Biochemist: The target is an RNA polymerase sigma-70 domain-containing protein from Alphaproteobacteria, possibly just one domain: MDDKIDQELKYSHNQELAQRKKLMDDSMDILNPGEKEILTARRLTDEIATLEDLSKKYKISRERVRQIETKAFEKLQKAMLNASKSNNLLPKN

The starting binder is a nanobody, numbered sequentially along its chain: QVQLQESGGGLVQAGGSLRLSCTVSGRLSILSAMGWFRQAAGKGREFVAAMDLFLETTYHTDSVKGRFTISKDSAKNTMYLQMNSLKPEDTAVYYCAHKQGFSGPTRPEFYDNWGQGTQVTVSS

Predicted starting complex, target first:
């Protein structure tokens, strides 16, 4: 009895984390490829790319990289929030 | 604006335990991380532990692994640091902090909001 309940709680939590990951991945689709790459490198991975690294890679100013990063982060969070409010972290049909 | 308040500090004997709490007021973004840092007298702030609040990845500095556990209670908007097997070298002011995004969880310069700190003193 107790072991089955504990397994069900762990399964439910793992399902929630997987749904959160899917929500984030799906929400990334509102971003263009450049926004995705810059945002990921600046905010969403353990490894941190500098503004200079990305400026050189994409041939744009460091200030433009920062602007893209900030706007992309705001757009992603808004999309994730709206999707989570609509169906408790699951997309509606 | 996010506001953070630590509690649970105090004086404890070596080998003892404390649980620190960090209560959050204001709106947390979905993509947030929170961390615990500490500052001993005359030293800079050093990383203790952090958690990505969305994916729940945790990080601990080597000297506290196995002794300290970071956790959260989302219903209470509270993050915890359970500190076991305390040593005199754990004596410090402990700060909770919040950042947007997940990059650089061990780096204090990436955290945007900080609590006032709570003193932990471990006597021998």
């Amino acid at each position: 009895m107790d072991d089955k309940i504990d397994q069900e709680l762990k399964y439910s939590h793992n399902q929630e984390l997987a749904q959160r990951k899917k929500l984030m991945d799906d929400s990334m689709d509102i971003l263009n490829p450049g926004e995705k790459e810059i945002l990921t490198a600046r905010r969403l991975t353990d490894e941190i790319a500098t503004l200079e690294d990305l400026s050189k890679k994409y041939k744009i100013s460091r200030e433009r990289v920062r602007q893209i990063e900030t706007k992309a982060f705001e757009k992603l969070q808004k999309a994730m929030l709206n999707a989570s409010k609509s169906n408790n972290l699951l997309p509606k049909n | 604006q996010v506001q953070l308040q630590e509690s649970g500090g105090g004086l404890v004997q070596a080998g003892g335990s404390l649980r620190l709490s960090c209560t959050v007021s204001g709106r947390l973004s979905i993509l947030s991380a929170m961390g615990w840092f500490r500052q001993a007298a005359g030293k800079g702030r050093e990383f203790v532990a952090a958690m990505d609040l969305f994916l729940e990845t945790t990080y601990h500095t080597d000297s506290v692994k196995g002794r300290f556990t970071i956790s959260k209670d989302s219903a209470k908007n509270t993050m915890y640091l359970q500190m076991n097997s305390l040593k005199p070298e754990d004596t410090a002011v402990y700060y909770c902090a919040h950042k947007q995004g997940f990059s650089g969880p061990t780096r204090p310069e990436f955290y945007d909001n900080w609590g006032q700190g709570t003193q932990v003193t471990v006597s021998s």

Where does it sit?

Structural biologist: On a mostly helical surface. In the starting model, CDR1 lies against target F73, L76, Q77 and M80. CDR2 meets target L17, R20 and K21 and reaches D46, while CDR3 follows the target's helix end and loop from R42 to I48. All structures and binding effects here are computed, not measured. Each candidate carries edits to the nanobody and is compared with the parent, the best design so far.

Biochemist: What does I30->M do to predicted binding?

Structural biologist: Negative, so the parent stays. In CDR1, I30 rests against target M80, and with methionine no reliable pose emerges. Both are hydrophobic, so isoleucine's stiffer, branched shape may matter.

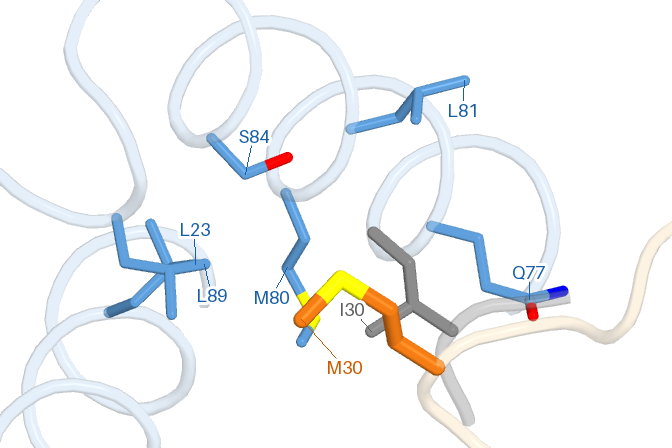
I30->M overlaid on the parent's pose near target M80 and L81, with the old side chain gray, the new one orange and target residues blue. Dashes in these pictures mark polar contacts in a single prediction; the description keeps to bonds found in a majority of the models.

Biochemist: Does S29->I retain, exceed or fall short of the parent's predicted binding?

Structural biologist: It exceeds it and becomes the parent. This CDR1 position trades a hydrogen bond with target Q77 for contact with F73. Binder L31 also reaches target M24 and binder F54 reaches target L90, though S103 loses its bond to target R42. The benefit may come from the binder settling differently overall.

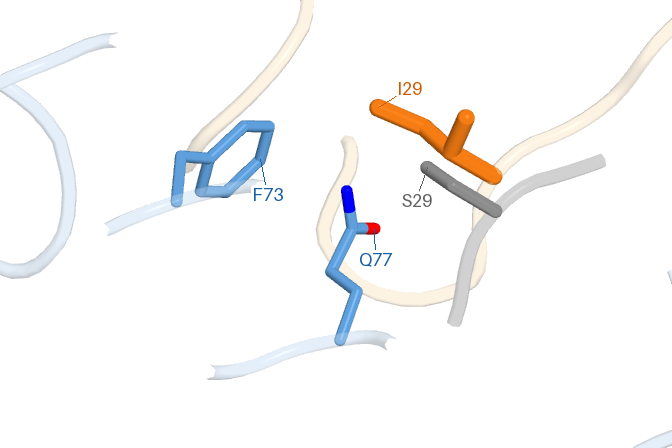
S29->I beside target F73 and Q77.

Biochemist: Do L31->I, D52->K, Q100->E and F110->Y together gain or lose affinity?

Structural biologist: They gain predicted affinity, and all four carry forward. In CDR2, D52 has no steady contact, whereas K52 forms a salt bridge with target D46. In CDR3, E100 stays against target F73 and adds a salt bridge to R43. I31 keeps most of leucine's hydrophobic partners, exchanging target M24 for L44, and Y110 still lies on target I48. Matching charges plausibly helps, but no edit is isolated.

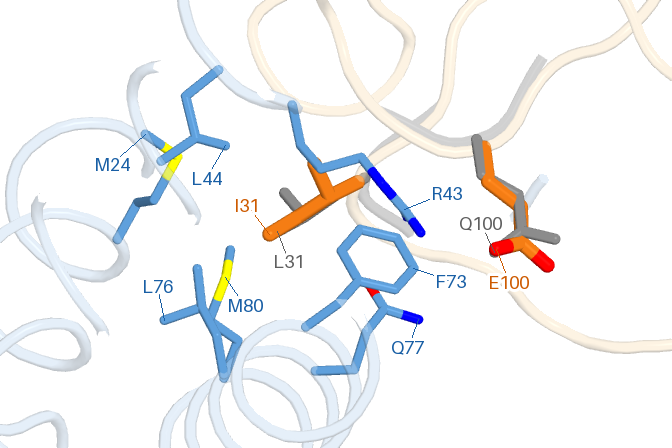
L31->I and Q100->E among target R43, L44, F73 and M80.

Biochemist: Up, down or flat for L55->D, E56->M, Y59->E and S103->W?

Structural biologist: Far down in the prediction, with no dependable pose. In the parent, S103 of CDR3 hydrogen-bonds to the backbone of target R43, L44 and T45, where tryptophan probably cannot fit. The CDR2 edits also remove the leucine on target K21 and the glutamate paired with R20, and put an acid where tyrosine bonds to acidic D46.

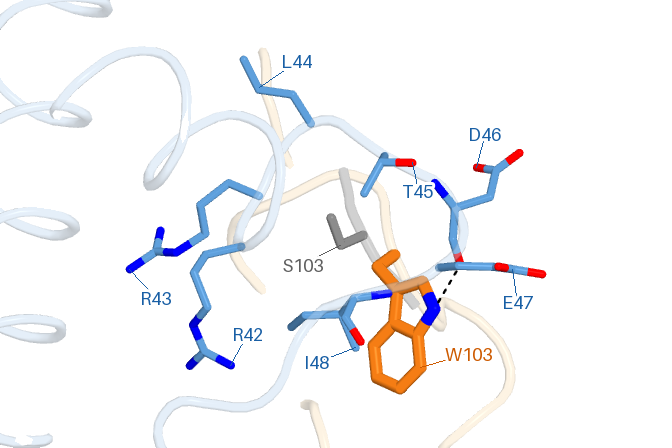
S103->W beside target R42 through I48.

Biochemist: If built, would a candidate with R27->Y, I31->H and S103->W beat the parent?

Structural biologist: Probably not; it is predicted to fall far short, without a credible pose. R27 in CDR1 only grazes target N93. The likelier culprits are tryptophan again replacing the small serine, and polar histidine facing target L44, F73, L76 and M80.

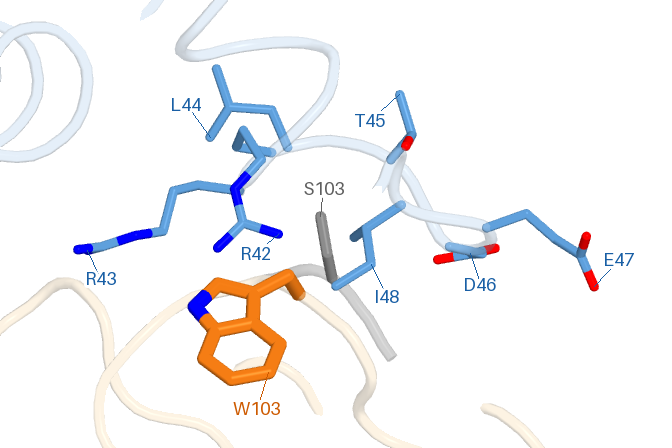
S103->W near target R43, L44 and T45.

Biochemist: What's the expected effect of I29->P?

Structural biologist: Neutral, so isoleucine stays. In this parent I29 only brushes target F73, Q77 and N93, and proline brushes Q77. The earlier F73 contact therefore seems dispensable.

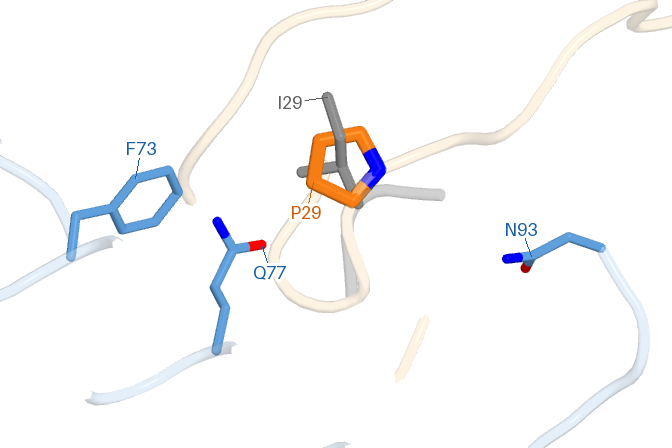
I29->P near target F73, Q77 and N93.

Biochemist: With L28->K, I31->R and F102->I, is binding retained, exceeded or reduced?

Structural biologist: Greatly reduced, by prediction, and the pose is unresolved. L28 is at the fringe of CDR1's contact area, but arginine at 31 brings a charge to a hydrophobic patch, which is probably costly. CDR3 also gives up the F102 ring that covers target M24 and L44.

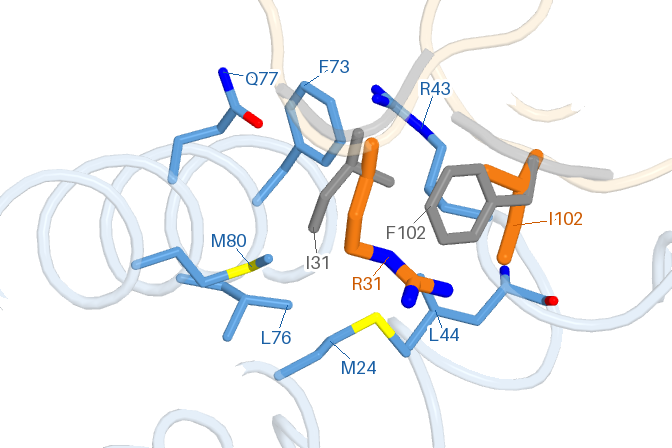
I31->R and F102->I overlaid on the parent's pose near target M24, L44 and F73.

Biochemist: Is affinity gained or lost with F54->W, F102->V, S103->L and G104->I?

Structural biologist: Much is lost in the model. W54 in CDR2 keeps target R20 and M80, exchanging L23 and P91 for M24. The new CDR3 residues still touch the target, but the hydrogen bonds from positions 102 to 104 to the backbone of target R43 through D46 all vanish. So do E100's salt bridge and CDR1's backbone bonds to target Q77. Hydrophobic contact seems a poor substitute for that network.

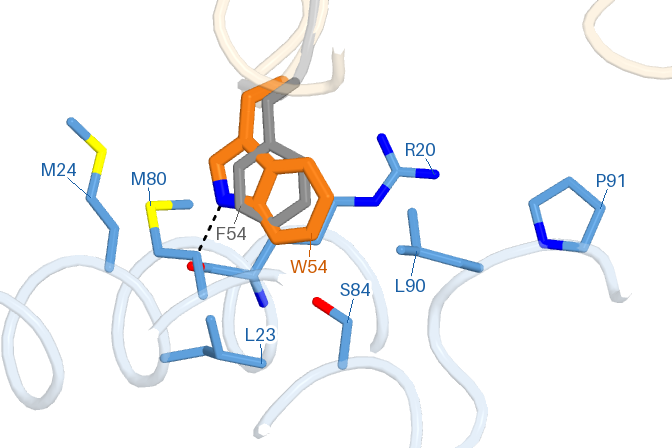
F54->W among target R20, L23, M24 and M80.

Biochemist: Which way does binding move with F54->D, L55->G, F102->P and S103->N?

Structural biologist: Sharply down, the prediction says, with no trustworthy pose. CDR2 loses the side chains lying on target R20, K21 and M80. In CDR3, F102 and S103 both pair with the backbone of target R43; proline has no amide hydrogen to offer and asparagine outgrows serine, so either could disturb that pairing.

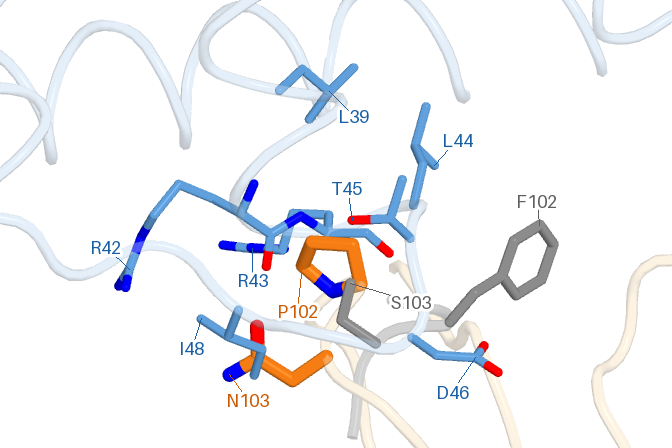
S103->N and F102->P overlaid on the parent's pose beside target R43, L44 and T45.

Biochemist: Would a nanobody made with E56->P, K99->R and P105->I outdo the parent?

Structural biologist: Most likely, yes, going by the prediction, and it becomes the parent. In CDR3, R99 hydrogen-bonds to the backbone of target R42 despite the like-charged R43 nearby, whereas lysine has no steady contact. P56 gives up glutamate's bond to target H13 and salt bridge to R20, and I105 makes no lasting contact. Elsewhere, L28 gains a backbone bond to target Q77 as I31 loses one, and E100's backbone bonds to target R43. The credit can't be divided.

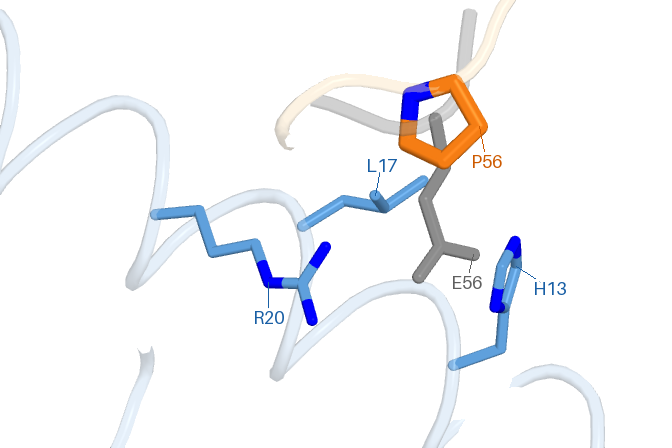
E56->P near target H13, L17 and R20.

Biochemist: A verdict on the predicted effect of I31->T?

Structural biologist: Negative, and strongly so. I31 now sits against target M24, F73 and M80. Threonine gains hydrogen bonds to Q77 but loses F73, while binder L28 and Y59 lose their bonds to target Q77 and D46. Threonine is branched like isoleucine, so hydrophobic bulk appears to be what's missing.

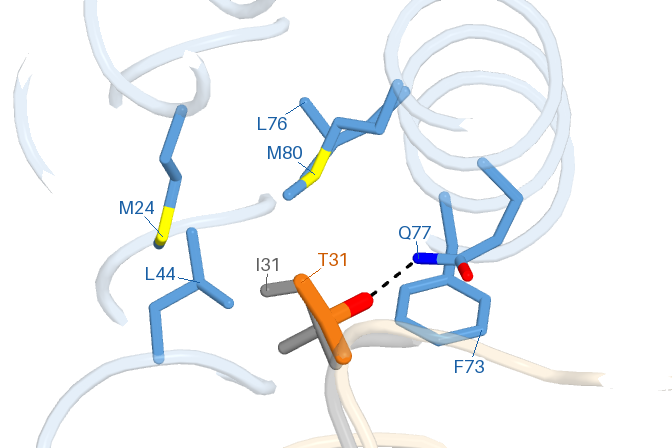
I31->T among target M24, F73, Q77 and M80.

Biochemist: Does the candidate with L28->H, Y59->K and R107->I match, exceed or trail the parent?

Structural biologist: It roughly matches the predicted binding, so the parent stays. H28 keeps leucine's backbone bond to target Q77 and its contact with N93. K59 drops tyrosine's bond to target D46, and position 107 in CDR3 loses only a glancing touch on target I48. These side chains look tolerant of change, unless their effects cancel.

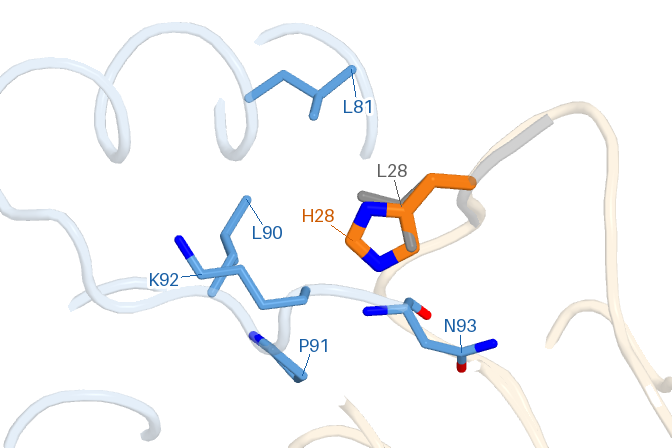
L28->H near target L81, P91 and N93.

Biochemist: Does I31->L gain or lose affinity?

Structural biologist: It loses predicted affinity. Leucine keeps target M24, F73 and M80 and adds L76 and Q77, so the contacts don't explain it. This single reversal does show that the model prefers isoleucine in this parent, perhaps for its shape.

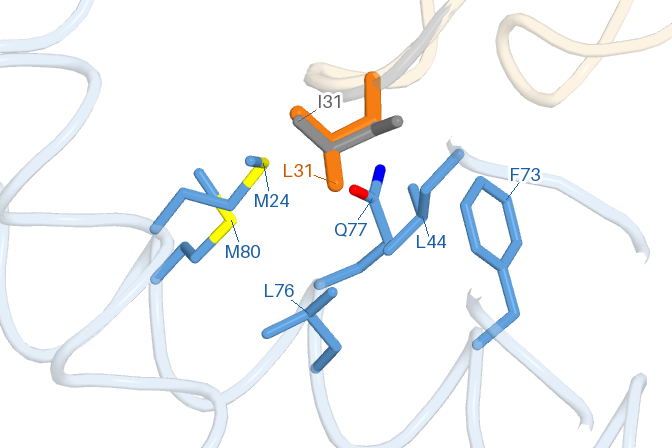
I31->L among target M24, F73, L76 and M80.

Biochemist: I30->N, E100->F and S103->L: up, down or flat?

Structural biologist: Steeply down, as computed, with no convincing pose. Polar asparagine replaces an isoleucine nestled against target M80, L81 and L90. Phenylalanine removes the acid near target R43, and leucine lacks serine's hydroxyl for bonding to the target loop. Any of these could contribute.

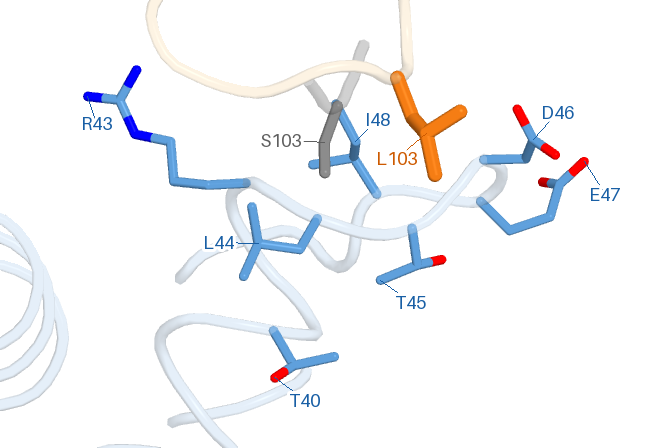
S103->L near target R43, T45 and I48.

Biochemist: Supposing F54->G were built, would it beat the parent?

Structural biologist: Probably not; it is expected to bind far more weakly. F54 lies against target R20, M80 and P91, and its backbone bonds to R20. Glycine merely skims L17 and R20, and neighboring L55 loses target K21. As a lone edit, this suggests the ring anchors CDR2.

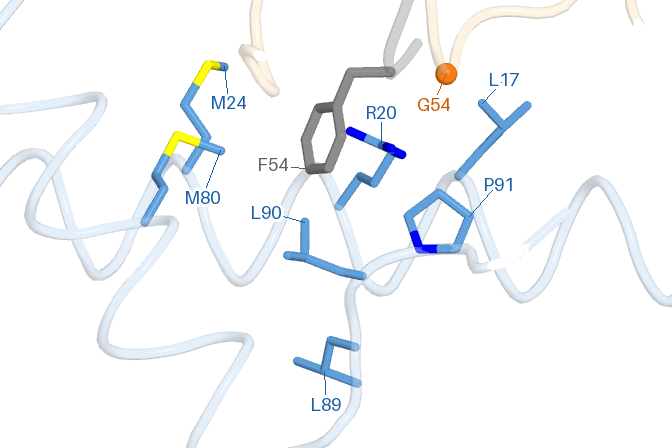
F54->G near target R20, M80 and P91.

Biochemist: How do L55->I, R99->N and E100->V affect predicted binding?

Structural biologist: Negatively, by a wide margin. I55 keeps target R20 and K21 but loses M24. N99 no longer bonds to target R42, and G104 loses its backbone bond to target D46. V100 preserves the contacts with target R43 and F73, though without the charge. Several small losses may add up.

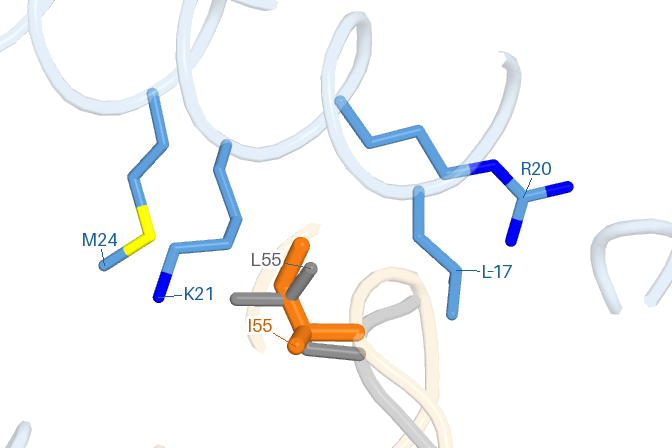
L55->I beside target R20, K21 and M24.

Biochemist: Do R27->F, I31->Q, E100->Q and Y110->Q retain, exceed or fall short of the parent's binding?

Structural biologist: They fall far short in the prediction, and no pose is reliable. R27 is peripheral, but glutamine makes position 31 polar, neutralizes the acid near target R43 and replaces the ring on target I48. Position 31 is a natural suspect, given the threonine result.

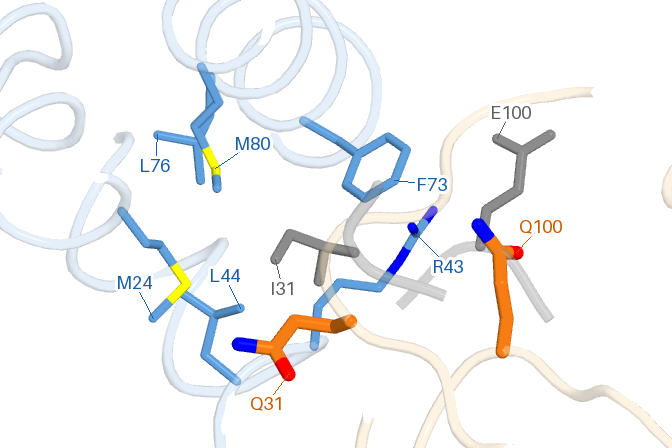
I31->Q and E100->Q near target R43, F73 and M80.

Biochemist: Would I30->L, F54->R and S103->K gain or lose affinity?

Structural biologist: They lose a great deal of predicted affinity, leaving the pose uncertain. Leucine reshapes the side chain against target M80 and L81. Arginine replaces the anchoring ring with a positive charge beside target R20, and lysine puts a long, positive side chain beside R43. Repulsion and crowding are both plausible.

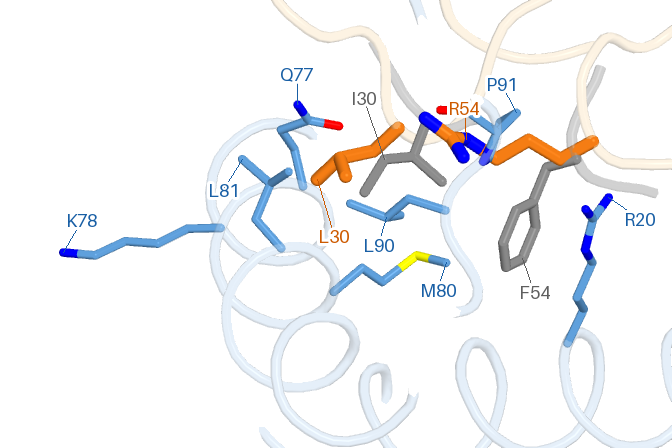
F54->R and I30->L overlaid on the parent's pose near target R20, M80 and L81.

Biochemist: Up, down or flat with R27->S, P56->V and S103->G?

Structural biologist: Down, according to the model. S27 makes no steady contact, and V56 gains one with target R20. G103 keeps the backbone pairing with target R43 but loses serine's other bonds and its contact with I48, while K52 loses its salt bridge to target D46. Smallness alone seems insufficient at 103, though that edit isn't isolated.

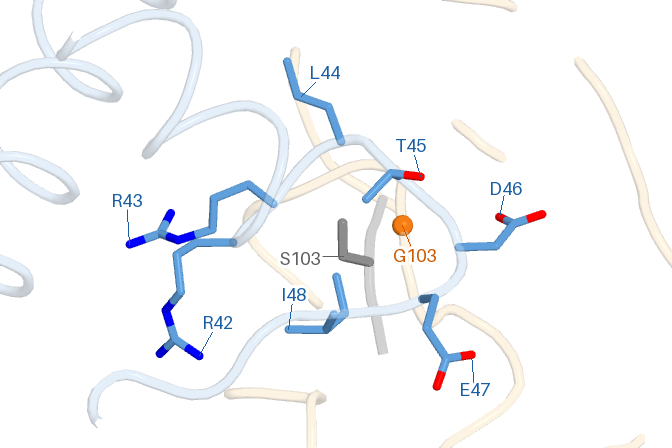
S103->G beside target R43, L44, T45 and I48.

Biochemist: Which design comes out best overall?

Structural biologist: The current parent, carrying S29->I, L31->I, D52->K, E56->P, K99->R, Q100->E, P105->I and F110->Y. It is predicted to bind far better than the start, with a confidently modelled interface: QVQLQESGGGLVQAGGSLRLSCTVSGRLIIISAMGWFRQAAGKGREFVAAMKLFLPTTYHTDSVKGRFTISKDSAKNTMYLQMNSLKPEDTAVYYCAHREGFSGITRPEYYDNWGQGTQVTVSS

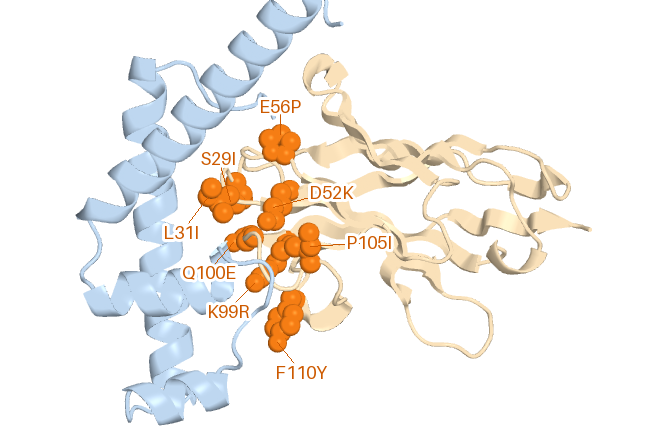
The whole final complex, with the target pale blue, the binder pale orange and side chains that differ from the start as orange spheres.

Biochemist: So what does this target want from a binder?

Structural biologist: The predictions favor well-shaped hydrophobic side chains around target M80: isoleucine at binder 30 and 31, and phenylalanine at 54. Single edits support all three, and even leucine at 31 or methionine at 30 does worse.

They also favor a CDR3 that hydrogen-bonds to the backbone of target R42 through D46, using R99, F102, the small hydroxyl-bearing S103 and G104. Around it, the best design has K52 paired with target D46, E100 near target R43, L55 on target R20, K21 and M24, and a ring at 110 on target I48. That evidence is softer, because those edits come in groups.

Binder positions 28, 29, 56, 59 and 107 appear more forgiving. The predictions argue against polar or charged residues at 31, removing the ring at 54, and replacing the serine at 103, especially with anything bulky.